# A Nanobody on a Histidine Phosphatase Family Protein: Reading an Interface Change by Change

## The starting pose

The target was a histidine phosphatase family protein from Eubacteriales, a member of a family named for the histidine that carries phosphate during catalysis. Everything below, structures and outcomes alike, was computed rather than measured, so whether any of these designs really binds is unknown.

Target sequence: MNAKIHIIRHGRTFANEKSLYCGSTDIPLSESGAKEILDFKSKGVYPKAELFITSGMKRTIETLKLIYGDVDFITIKGLREYDFGDFEMQGYNELKDRPDYQEWITDEEGNVRCPGGESKNEFYKRVDQSIQKILKEIFKRDTGSAMVICHGGVIAVIMDRLFPNKRNFYEWQPKYGLGYTLEYSNGEFKGYKNIEPTSIEPTSEETTSKHENI

The binder was a nanobody, numbered sequentially along the chain shown rather than by an antibody scheme.

Starting design: QVQLVESVGGLVQPGDSLRLSCAASGPINSRILLAWFRQVPGKEREFVSHIFSDGTTKYADSVEGRFTISRDSAKRTVYLQMNTLAPEDTAAYYCAAFLLPPFMDLDDVYTDSWGQGTLVTVSS

Computed backbone of the complex, before any changes:
Amino acid sequence: MNAKIHIIRHGRTFANEKSLYCGSTDIPLSESGAKEILDFKSKGVYPKAELFITSGMKRTIETLKLIYGDVDFITIKGLREYDFGDFEMQGYNELKDRPDYQEWITDEEGNVRCPGGESKNEFYKRVDQSIQKILKEIFKRDTGSAMVICHGGVIAVIMDRLFPNKRNFYEWQPKYGLGYTLEYSNGEFKGYKNIEPTSIEPTSEETTSKHENI
Amino acid sequence: QVQLVESVGGLVQPGDSLRLSCAASGPINSRILLAWFRQVPGKEREFVSHIFSDGTTKYADSVEGRFTISRDSAKRTVYLQMNTLAPEDTAAYYCAAFLLPPFMDLDDVYTDSWGQGTLVTVSS
Repeated sequence: MNAKIHIIRHGRTFANEKSLYCGSTDIPLSESGAKEILDFKSKGVYPKAELFITSGMKRTIETLKLIYGDVDFITIKGLREYDFGDFEMQGYNELKDRPDYQEWITDEEGNVRCPGGESKNEFYKRVDQSIQKILKEIFKRDTGSAMVICHGGVIAVIMDRLFPNKRNFYEWQPKYGLGYTLEYSNGEFKGYKNIEPTSIEPTSEETTSKHENI
Repeated sequence: QVQLVESVGGLVQPGDSLRLSCAASGPINSRILLAWFRQVPGKEREFVSHIFSDGTTKYADSVEGRFTISRDSAKRTVYLQMNTLAPEDTAAYYCAAFLLPPFMDLDDVYTDSWGQGTLVTVSS
């Protein structure tokens, strides 16, 4: 079987604009996030697809509808973002001095749960299972292309596991509304291409903000 | 809090090489991104290079191919090897450490600390 699997991150929400953890909290796109998706669409960023898949969260469904209209889609709940539990809707500055947050962010083995949420290893497992479900749905429908709209952490895990030693984990996370096309053939993921607009020169403000943020 | 101390810079000739080091103290773990920035007098501080705990690197276009960032976890030190130096490389060079909380966007990372800076002068 040969297939192209397009995977993109949902558009911005108000939580993203404020740098808040937002995983299990089911909020819609912000007005500016929706406009950003429509701008990418007008620039021809998004490919056609035969099968549409979301995580079932509002922000993924709204992103799908802005790009492709009222198309039928499948929900794969294992594609939901990391469940941050008690850390949901809080930023780093609010959380940094909490002992439970420090335990979670310093966890190298991946077994520490966010209180009321999940651990990194639980997340990795359900994402791995979700990749297999995507392939099964493609096989079941005998289609050549799928568009999957999900979340930044999910995409980073997928890419890091499919293409190890290509990038650091933090570099895989795409910008909102963007992502990757995966090429699948002969039972293997053969490669990927970026889903992104053509290059745009950064403004001086964006360049300045970048170095302050990094 | 991570603390950073750069080595002494220097005055060199065009085409020369120079190696900067930055000693780090405090909590260094897989969530700390180490970086070099530089600032030409009268201009904004600009990115030079960074290195993740797994050894993955990134370079500004202006230095790629000439500069190499590396780290020695045992010595808690990050290095910047600068080859084929030119007068436009004259700047104050700064070591920096950025915290990378799990599942946070790379663009949303927070600066944890900066070194004092060290001057590199490439004669014209």

Its long CDR3 supplied most of the modelled contacts. Binder Phe103 sat among the target's Tyr82, Phe84, Trp104, Lys120, Phe123 and Phe169, while binder Asp105 formed a salt bridge with the target's Arg9. Leu99, Pro101 and Tyr110 of the binder lay against the target's Tyr92. To one side, Phe37, Phe98 and Val109 met the target's Ile214. CDR1 reached the target's Ile105, Thr106 and Glu108 through Ser30 and Arg31, and CDR2 covered Asn168, Tyr170 and Glu171 through Phe52, Asp54 and Thr56.

Each variant below was built on the best design so far, called the parent.

## CDR3 at Pro102 and Phe98

The first variant carried P102R. In the parent, Pro102 packed against the target's Trp104, Ile105 and Lys120. The mutation was predicted to be severely damaging, and the parent was kept. No reliable pose emerged, so the new contacts cannot be read. A likely reason is that arginine brought a bulky positive charge to a site beside Lys120, where a compact, apolar residue had fitted.

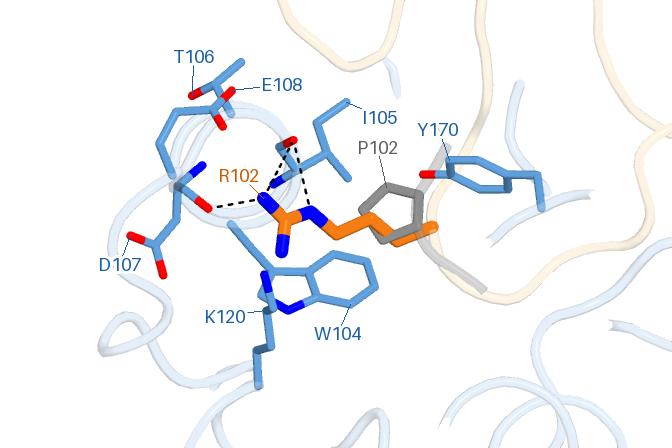
Close-up of P102R, with the old side chain in gray, the new one in orange and target residues, including Trp104, Ile105 and Lys120, in blue. Each close-up shows one of several predicted models, with close polar atoms joined by dashes; the description keeps to bonds found in a majority of the models.

The next variant, F98Y, changed a phenylalanine that packed on the target's Asn213 and Ile214. It was predicted to bind worse than the parent, which therefore stayed in place. Tyr98 held no lasting contact with the target, and binder Phe37 also lost its packing on Ile214. The added hydroxyl probably made the side chain less suited to an apolar neighbor such as Ile214.

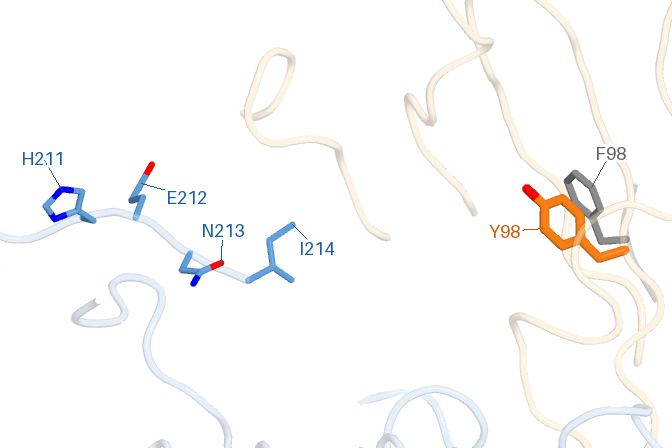
Close-up of F98Y beside the target's His211, Glu212, Asn213 and Ile214.

## CDR1, CDR2 and the aromatic cluster

The third variant combined S30R/F52W/D54E/Y110D. In the parent, Ser30 hydrogen-bonded to the target's Glu108, Phe52 packed on Asn168, Tyr170 and Glu171, Asp54 hydrogen-bonded to Asn168, and Tyr110 packed on Tyr92. Computed binding went down, and the parent did not change. Yet Arg30 gained a salt bridge with Glu108, Trp52 added a hydrogen bond to Glu171, and Glu54 kept its bond to Asn168. Asp110, by contrast, made only slight contact with the target's Asn93. Losing an aromatic ring beside Tyr92 may have mattered, but the four changes cannot be separated.

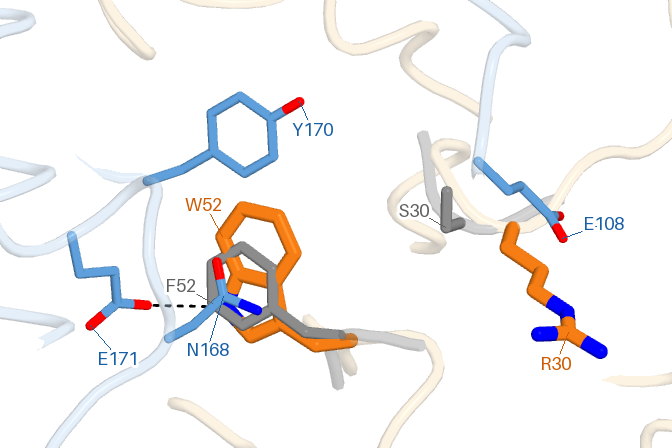
Close-up of F52W and S30R, with the target's Glu108, Asn168, Tyr170 and Glu171.

F98Y returned in the next variant, F98Y/F103Y. Phe98 again started against Asn213 and Ile214, and Phe103 within the target's aromatic cluster. The pair was predicted to diminish binding, leaving the parent as it was. Tyr103 kept most of its aromatic neighbors, exchanging Lys120 for Gly153, while Tyr98 once more lacked a stable partner. Because F98Y alone had already been unfavorable, the pair does not reveal what F103Y did.

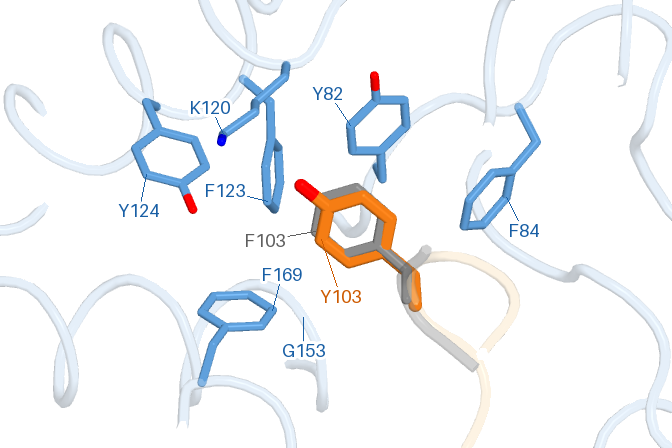
Close-up of F103Y among the target's Tyr82, Phe84, Phe123 and Phe169.

## The Arg9 salt bridge and its surroundings

The following variant was S30Y/T56D/D105I/V109L. The original Ser30 hydrogen-bonded to Glu108, Thr56 packed on Asn168, Asp105 paired with Arg9 and hydrogen-bonded to Tyr176, and Val109 packed on Ile214. Together the mutations were predicted to be strongly damaging, so the parent stood. The model gave no trustworthy placement. Isoleucine cannot form a salt bridge with Arg9, which is one plausible contributor among four changes.

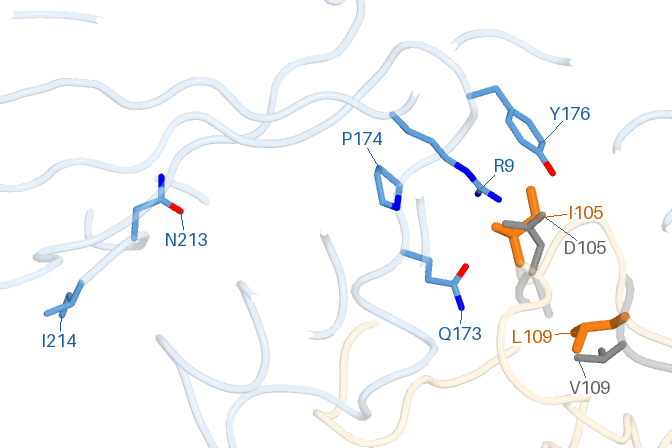
Close-up of D105I and V109L, with the target's Arg9, Tyr176, Asn213 and Ile214.

Next came F98E/F103K/D105H/V109Y, which altered the Ile214 side, the aromatic cluster and the Arg9 salt bridge at once. The variant was predicted to bind much worse, and the parent was retained. Again the pose was too uncertain to interpret. Lysine at 103 would have brought positive charge near the target's Lys120, and glutamate at 98 would have put charge beside Ile214; either could have hurt, but neither was isolated.

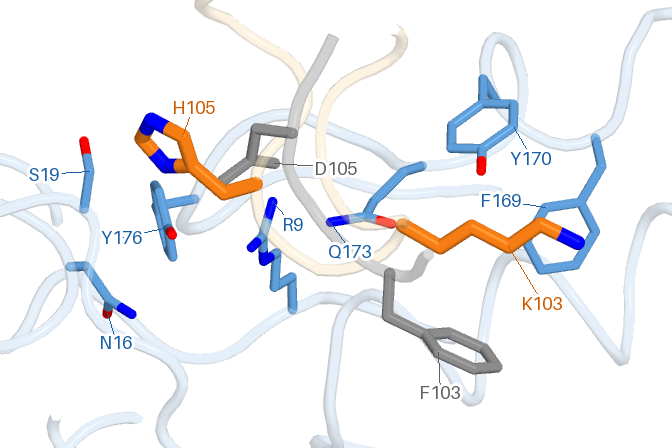
Close-up of F103K and D105H, with the variant laid onto the earlier design's pose near the target's Arg9, Phe169 and Tyr176.

## The Tyr92 contact and the loop around it

A single mutation, P101L, followed at a proline that packed on the target's Tyr92. It was predicted to boost binding, and this variant became the new parent. Leu101 still packed on Tyr92, even as some contacts made by Arg31, Leu100 and Val109 disappeared. The contact list does not explain the gain; leucine's longer apolar side chain may simply have suited Tyr92 better.

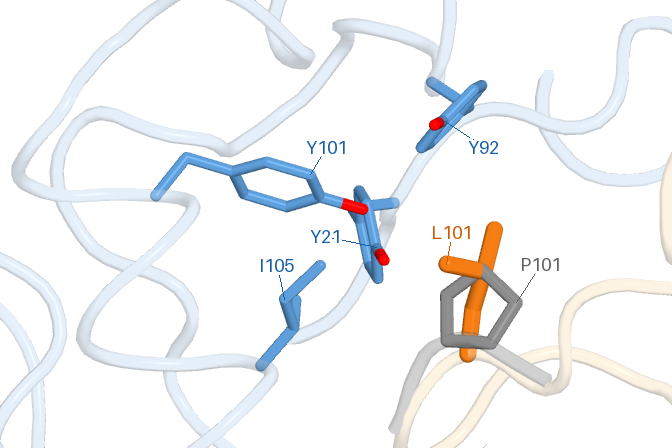
Close-up of P101L, with the target's Tyr21, Tyr92, Tyr101 and Ile105.

On that parent, F103L/D105E/D107N/Y110L was tried. Phe103 lay in the aromatic cluster, Asp105 paired with Arg9 and hydrogen-bonded to Gln173 and Tyr176, Asp107 had no stable partner, and Tyr110 packed on Tyr92. Computed binding fell, and the parent was unchanged. Leu103 kept several aromatic neighbors and Glu105 kept the salt bridge, but not the two hydrogen bonds. Asn107 gained a hydrogen bond to the backbone of Glu212, while Leu110 lost Tyr92. The loss of two aromatic rings may have contributed, though no single change can be blamed.

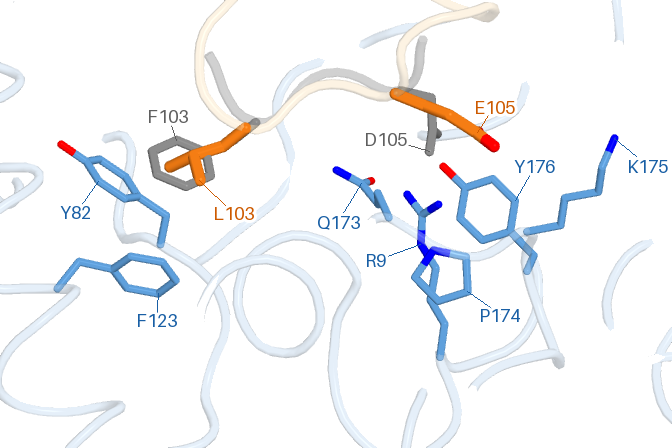
Close-up of F103L and D105E, with the target's Arg9, Tyr82, Phe123, Gln173 and Tyr176.

## The CDR2 edge and the far side of CDR3

T56N/D107N paired a CDR2 residue packed on Asn168 with a CDR3 residue that lacked a lasting contact. The pair was predicted to be tolerated, with binding essentially unchanged, and the parent was kept. Asn56 still packed on Asn168, and Asn107 hydrogen-bonded to the backbone of Glu212 and Ile214. Meanwhile, Asp105 lost its hydrogen bonds to Gln173 and Tyr176, which may have offset the new ones.

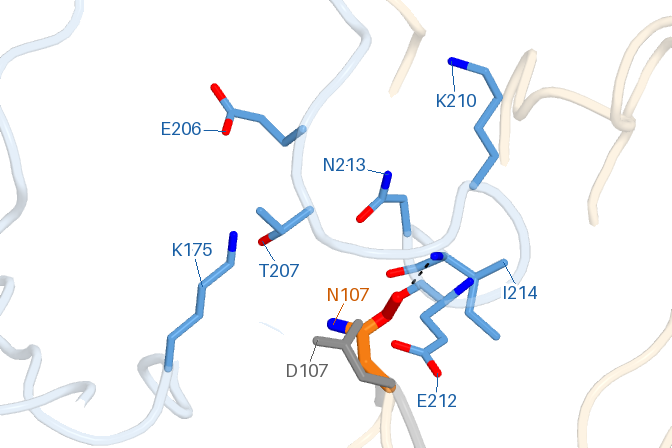
Close-up of D107N, with the target's Lys210, Glu212, Asn213 and Ile214.

The next variant, F98L/L100V/D108G/T111S, replaced Phe98, now packed on the target's His211; Leu100, on Tyr170; Asp108, on Ser19; and Thr111, which had no steady contact. It was predicted to bind worse, so the parent remained. Val100 stayed on Tyr170, but Leu98 lost its partner and Gly108 had little hold on Ser19. The whole pose also shifted. Smaller side chains probably covered less surface, but the shift and the grouping obscure the cause.

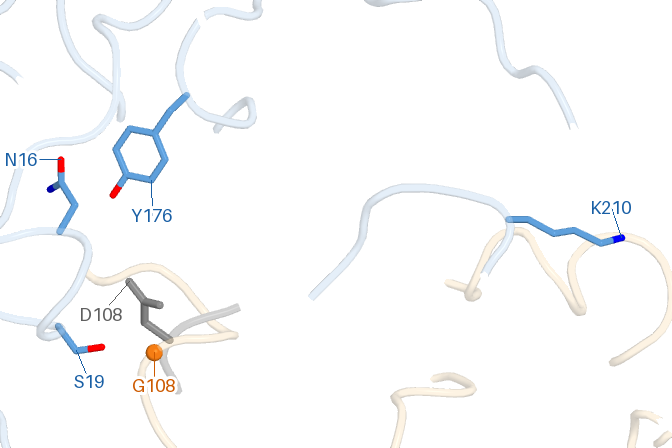
Close-up of D108G, with the target's Asn16, Ser19, Tyr176 and Lys210.

## Position 101 and the CDR2 edge

L101G then altered the leucine packed against the target's Tyr92. The mutation was predicted to be highly damaging, and the parent did not change. Gly101 made a backbone hydrogen bond to Tyr170, and Thr111 moved onto Tyr92, but Phe103 lost Phe84 and Trp104. Glycine has no side chain with which to cover Tyr92, the likeliest reason for the drop.

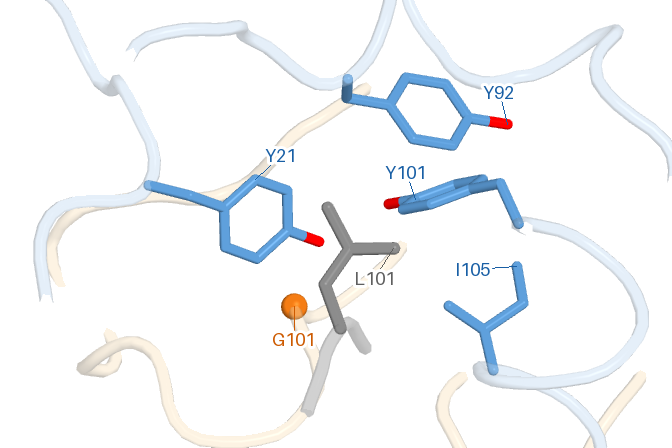
Close-up of L101G, with the target's Tyr21, Tyr92, Tyr101 and Ile105.

T56N reappeared in T56N/V109A. Thr56 packed on Asn168, while Val109 made faint contact with the target's Lys210 and His211. The pair was predicted to be advantageous and became the new parent. Asn56 touched Arg167, Asn168 and Glu171 lightly, and Ala109 had no stable partner. Elsewhere, Arg31 regained its contacts with Ile105. These changes do not clearly explain the improvement, nor do they divide it between the two mutations.

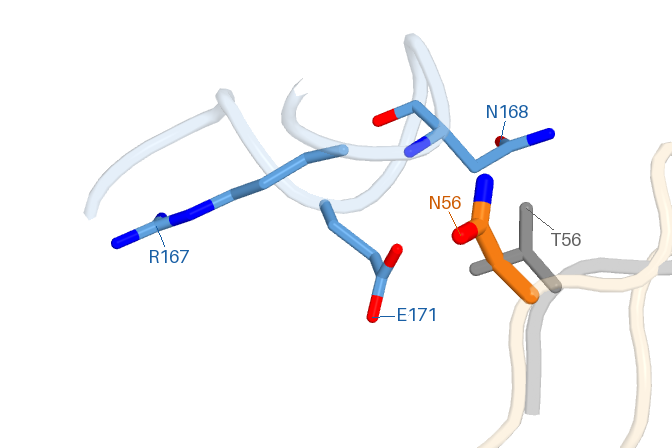
Close-up of T56N, with the target's Arg167, Asn168 and Glu171.

## Changes spread across the loops

The variant F52L/L101V/P102R/D105E touched four established contacts: Phe52 on Asn168 and Glu171, Leu101 on Tyr92, Pro102 on Trp104, Ile105 and Lys120, and Asp105 with Arg9 and Tyr176. Predicted binding dropped sharply, and the parent stood. No dependable pose was available. P102R had been similarly harmful alone on the starting design, so its charge and bulk probably contributed here; the other three effects remain unresolved.

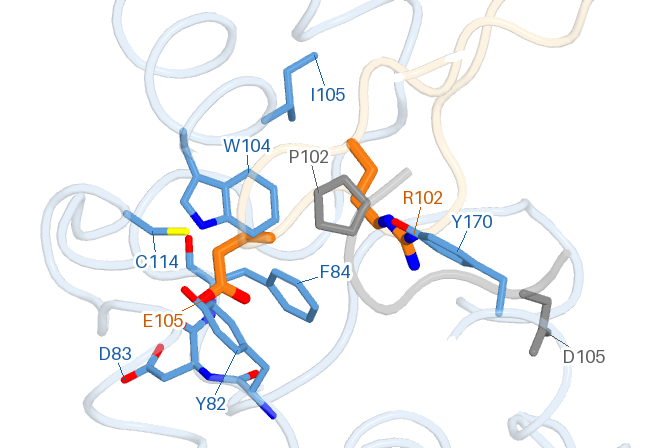
Close-up of D105E and P102R, with the variant laid onto the earlier design's pose near the target's Phe84, Trp104 and Ile105.

R31L/F52L/L100H/D108E came next. Arg31 bonded to the backbone of Ile105 and packed on Ile105 and Thr106; Phe52 packed on Asn168 and Glu171; Leu100 packed on Tyr170; and Asp108 hydrogen-bonded to Ser19. The combination was predicted to be severely damaging, and the parent was retained. Leu31 and Leu52 kept only part of their predecessors' packing, His100 stayed on Tyr170, and Glu108 of the binder lost the bond to Ser19. Weaker polar and aromatic contacts may explain some of the decline, but not which mutation drove it.

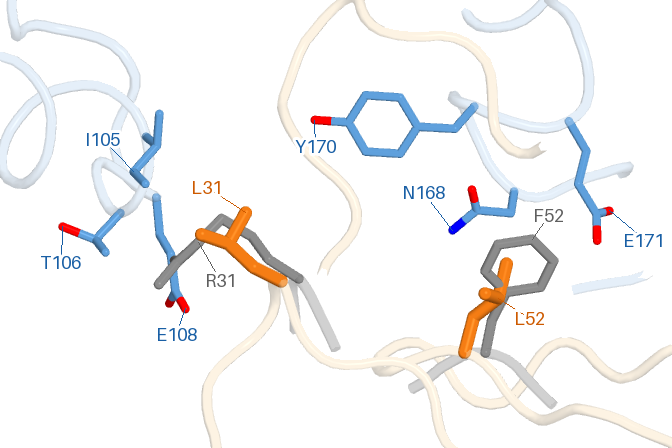
Close-up of R31L and F52L, with the target's Ile105, Thr106, Asn168, Tyr170 and Glu171.

## The CDR1 edge and Leu106

The variant N29Y/R31N/T111I/D112L changed Arg31, which touched Ile105 and Thr106, and three residues without steady target contacts. Computed binding went up, and it became the new parent. Asn31 had only a faint contact with Ile105, and the other three new residues still had no stable partner. Elsewhere, Leu33 packed on Ile214 and Asn56 hydrogen-bonded to Glu171, although Asp54 now lay near the like-charged Glu171. The direct contacts of the mutated residues do not account for the gain.

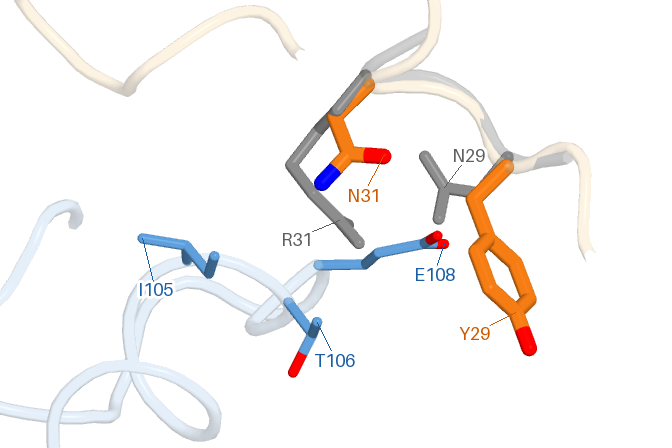
Close-up of R31N and N29Y, with the target's Ile105, Thr106 and Glu108.

L106D then replaced a CDR3 leucine packed on the target's Tyr170 and Ile214. The mutation was predicted to be strongly damaging, and the parent was kept. Asp106 found no steady partner, while Phe37 and Phe47 lost Ile214 and Phe52 lost Tyr170. Placing a negative charge at an apolar contact is the probable reason.

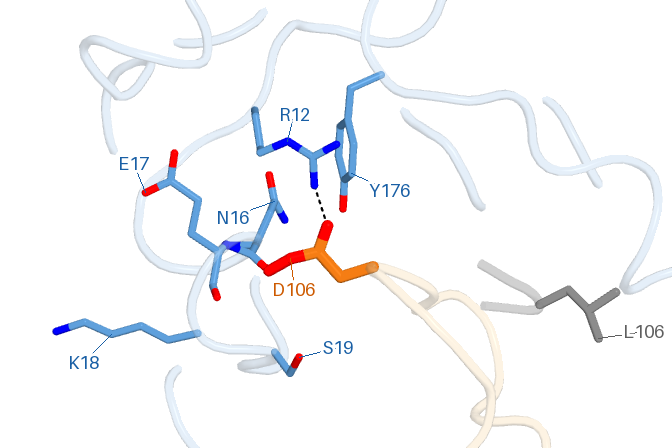
Close-up of L106D, with the old binder laid onto the new pose near the target's Arg12, Ser19 and Tyr176.

## The final design

The best design overall was the variant that added N29Y/R31N/T111I/D112L to the earlier P101L and T56N/V109A. It was predicted to bind far better than the starting design, with a confidently modelled interface.

Final design: QVQLVESVGGLVQPGDSLRLSCAASGPIYSNILLAWFRQVPGKEREFVSHIFSDGNTKYADSVEGRFTISRDSAKRTVYLQMNTLAPEDTAAYYCAAFLLLPFMDLDDAYILSWGQGTLVTVSS

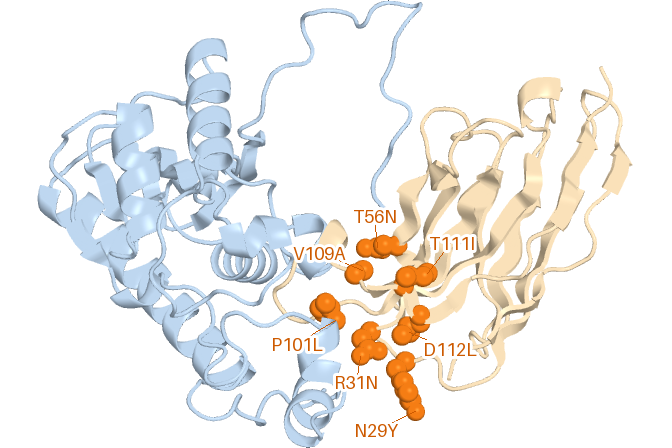
The whole final complex, with the target in pale blue, the binder in pale orange and side chains that differ from the start as orange spheres.

## What this target wants from a binder

The predictions favor an apolar CDR3 surface with a few well-placed polar contacts. The clearest evidence comes from single mutations. Position 101 favors leucine against Tyr92: proline was weaker and glycine much worse. Position 102 favors compact proline near Trp104 and Ile105, not arginine. Position 106 favors leucine against Tyr170 and Ile214, not aspartate. Position 98 favors phenylalanine, since even the modest change to tyrosine was unfavorable.

Other positions deserve more caution. Phe103 fills the aromatic cluster and Asp105 pairs with Arg9; every variant that changed either was predicted to be worse, but always alongside other mutations. The same doubt applies to Phe52 near Tyr170, Leu100 on Tyr170, Asp108 at Ser19 and Tyr110 beside Tyr92. Keeping them is the safer course.

The edges appear more adaptable. Asn56 and Ala109 arrived in a favorable pair, and Asn31 in a favorable group, so Arg31 does not seem essential, though none of these was tested alone. Above all, the predictions advise against placing charge in apolar contacts or stripping side chains from Tyr92. They also caution against counting new hydrogen bonds or salt bridges as gains in themselves: several variants acquired them without any predicted improvement.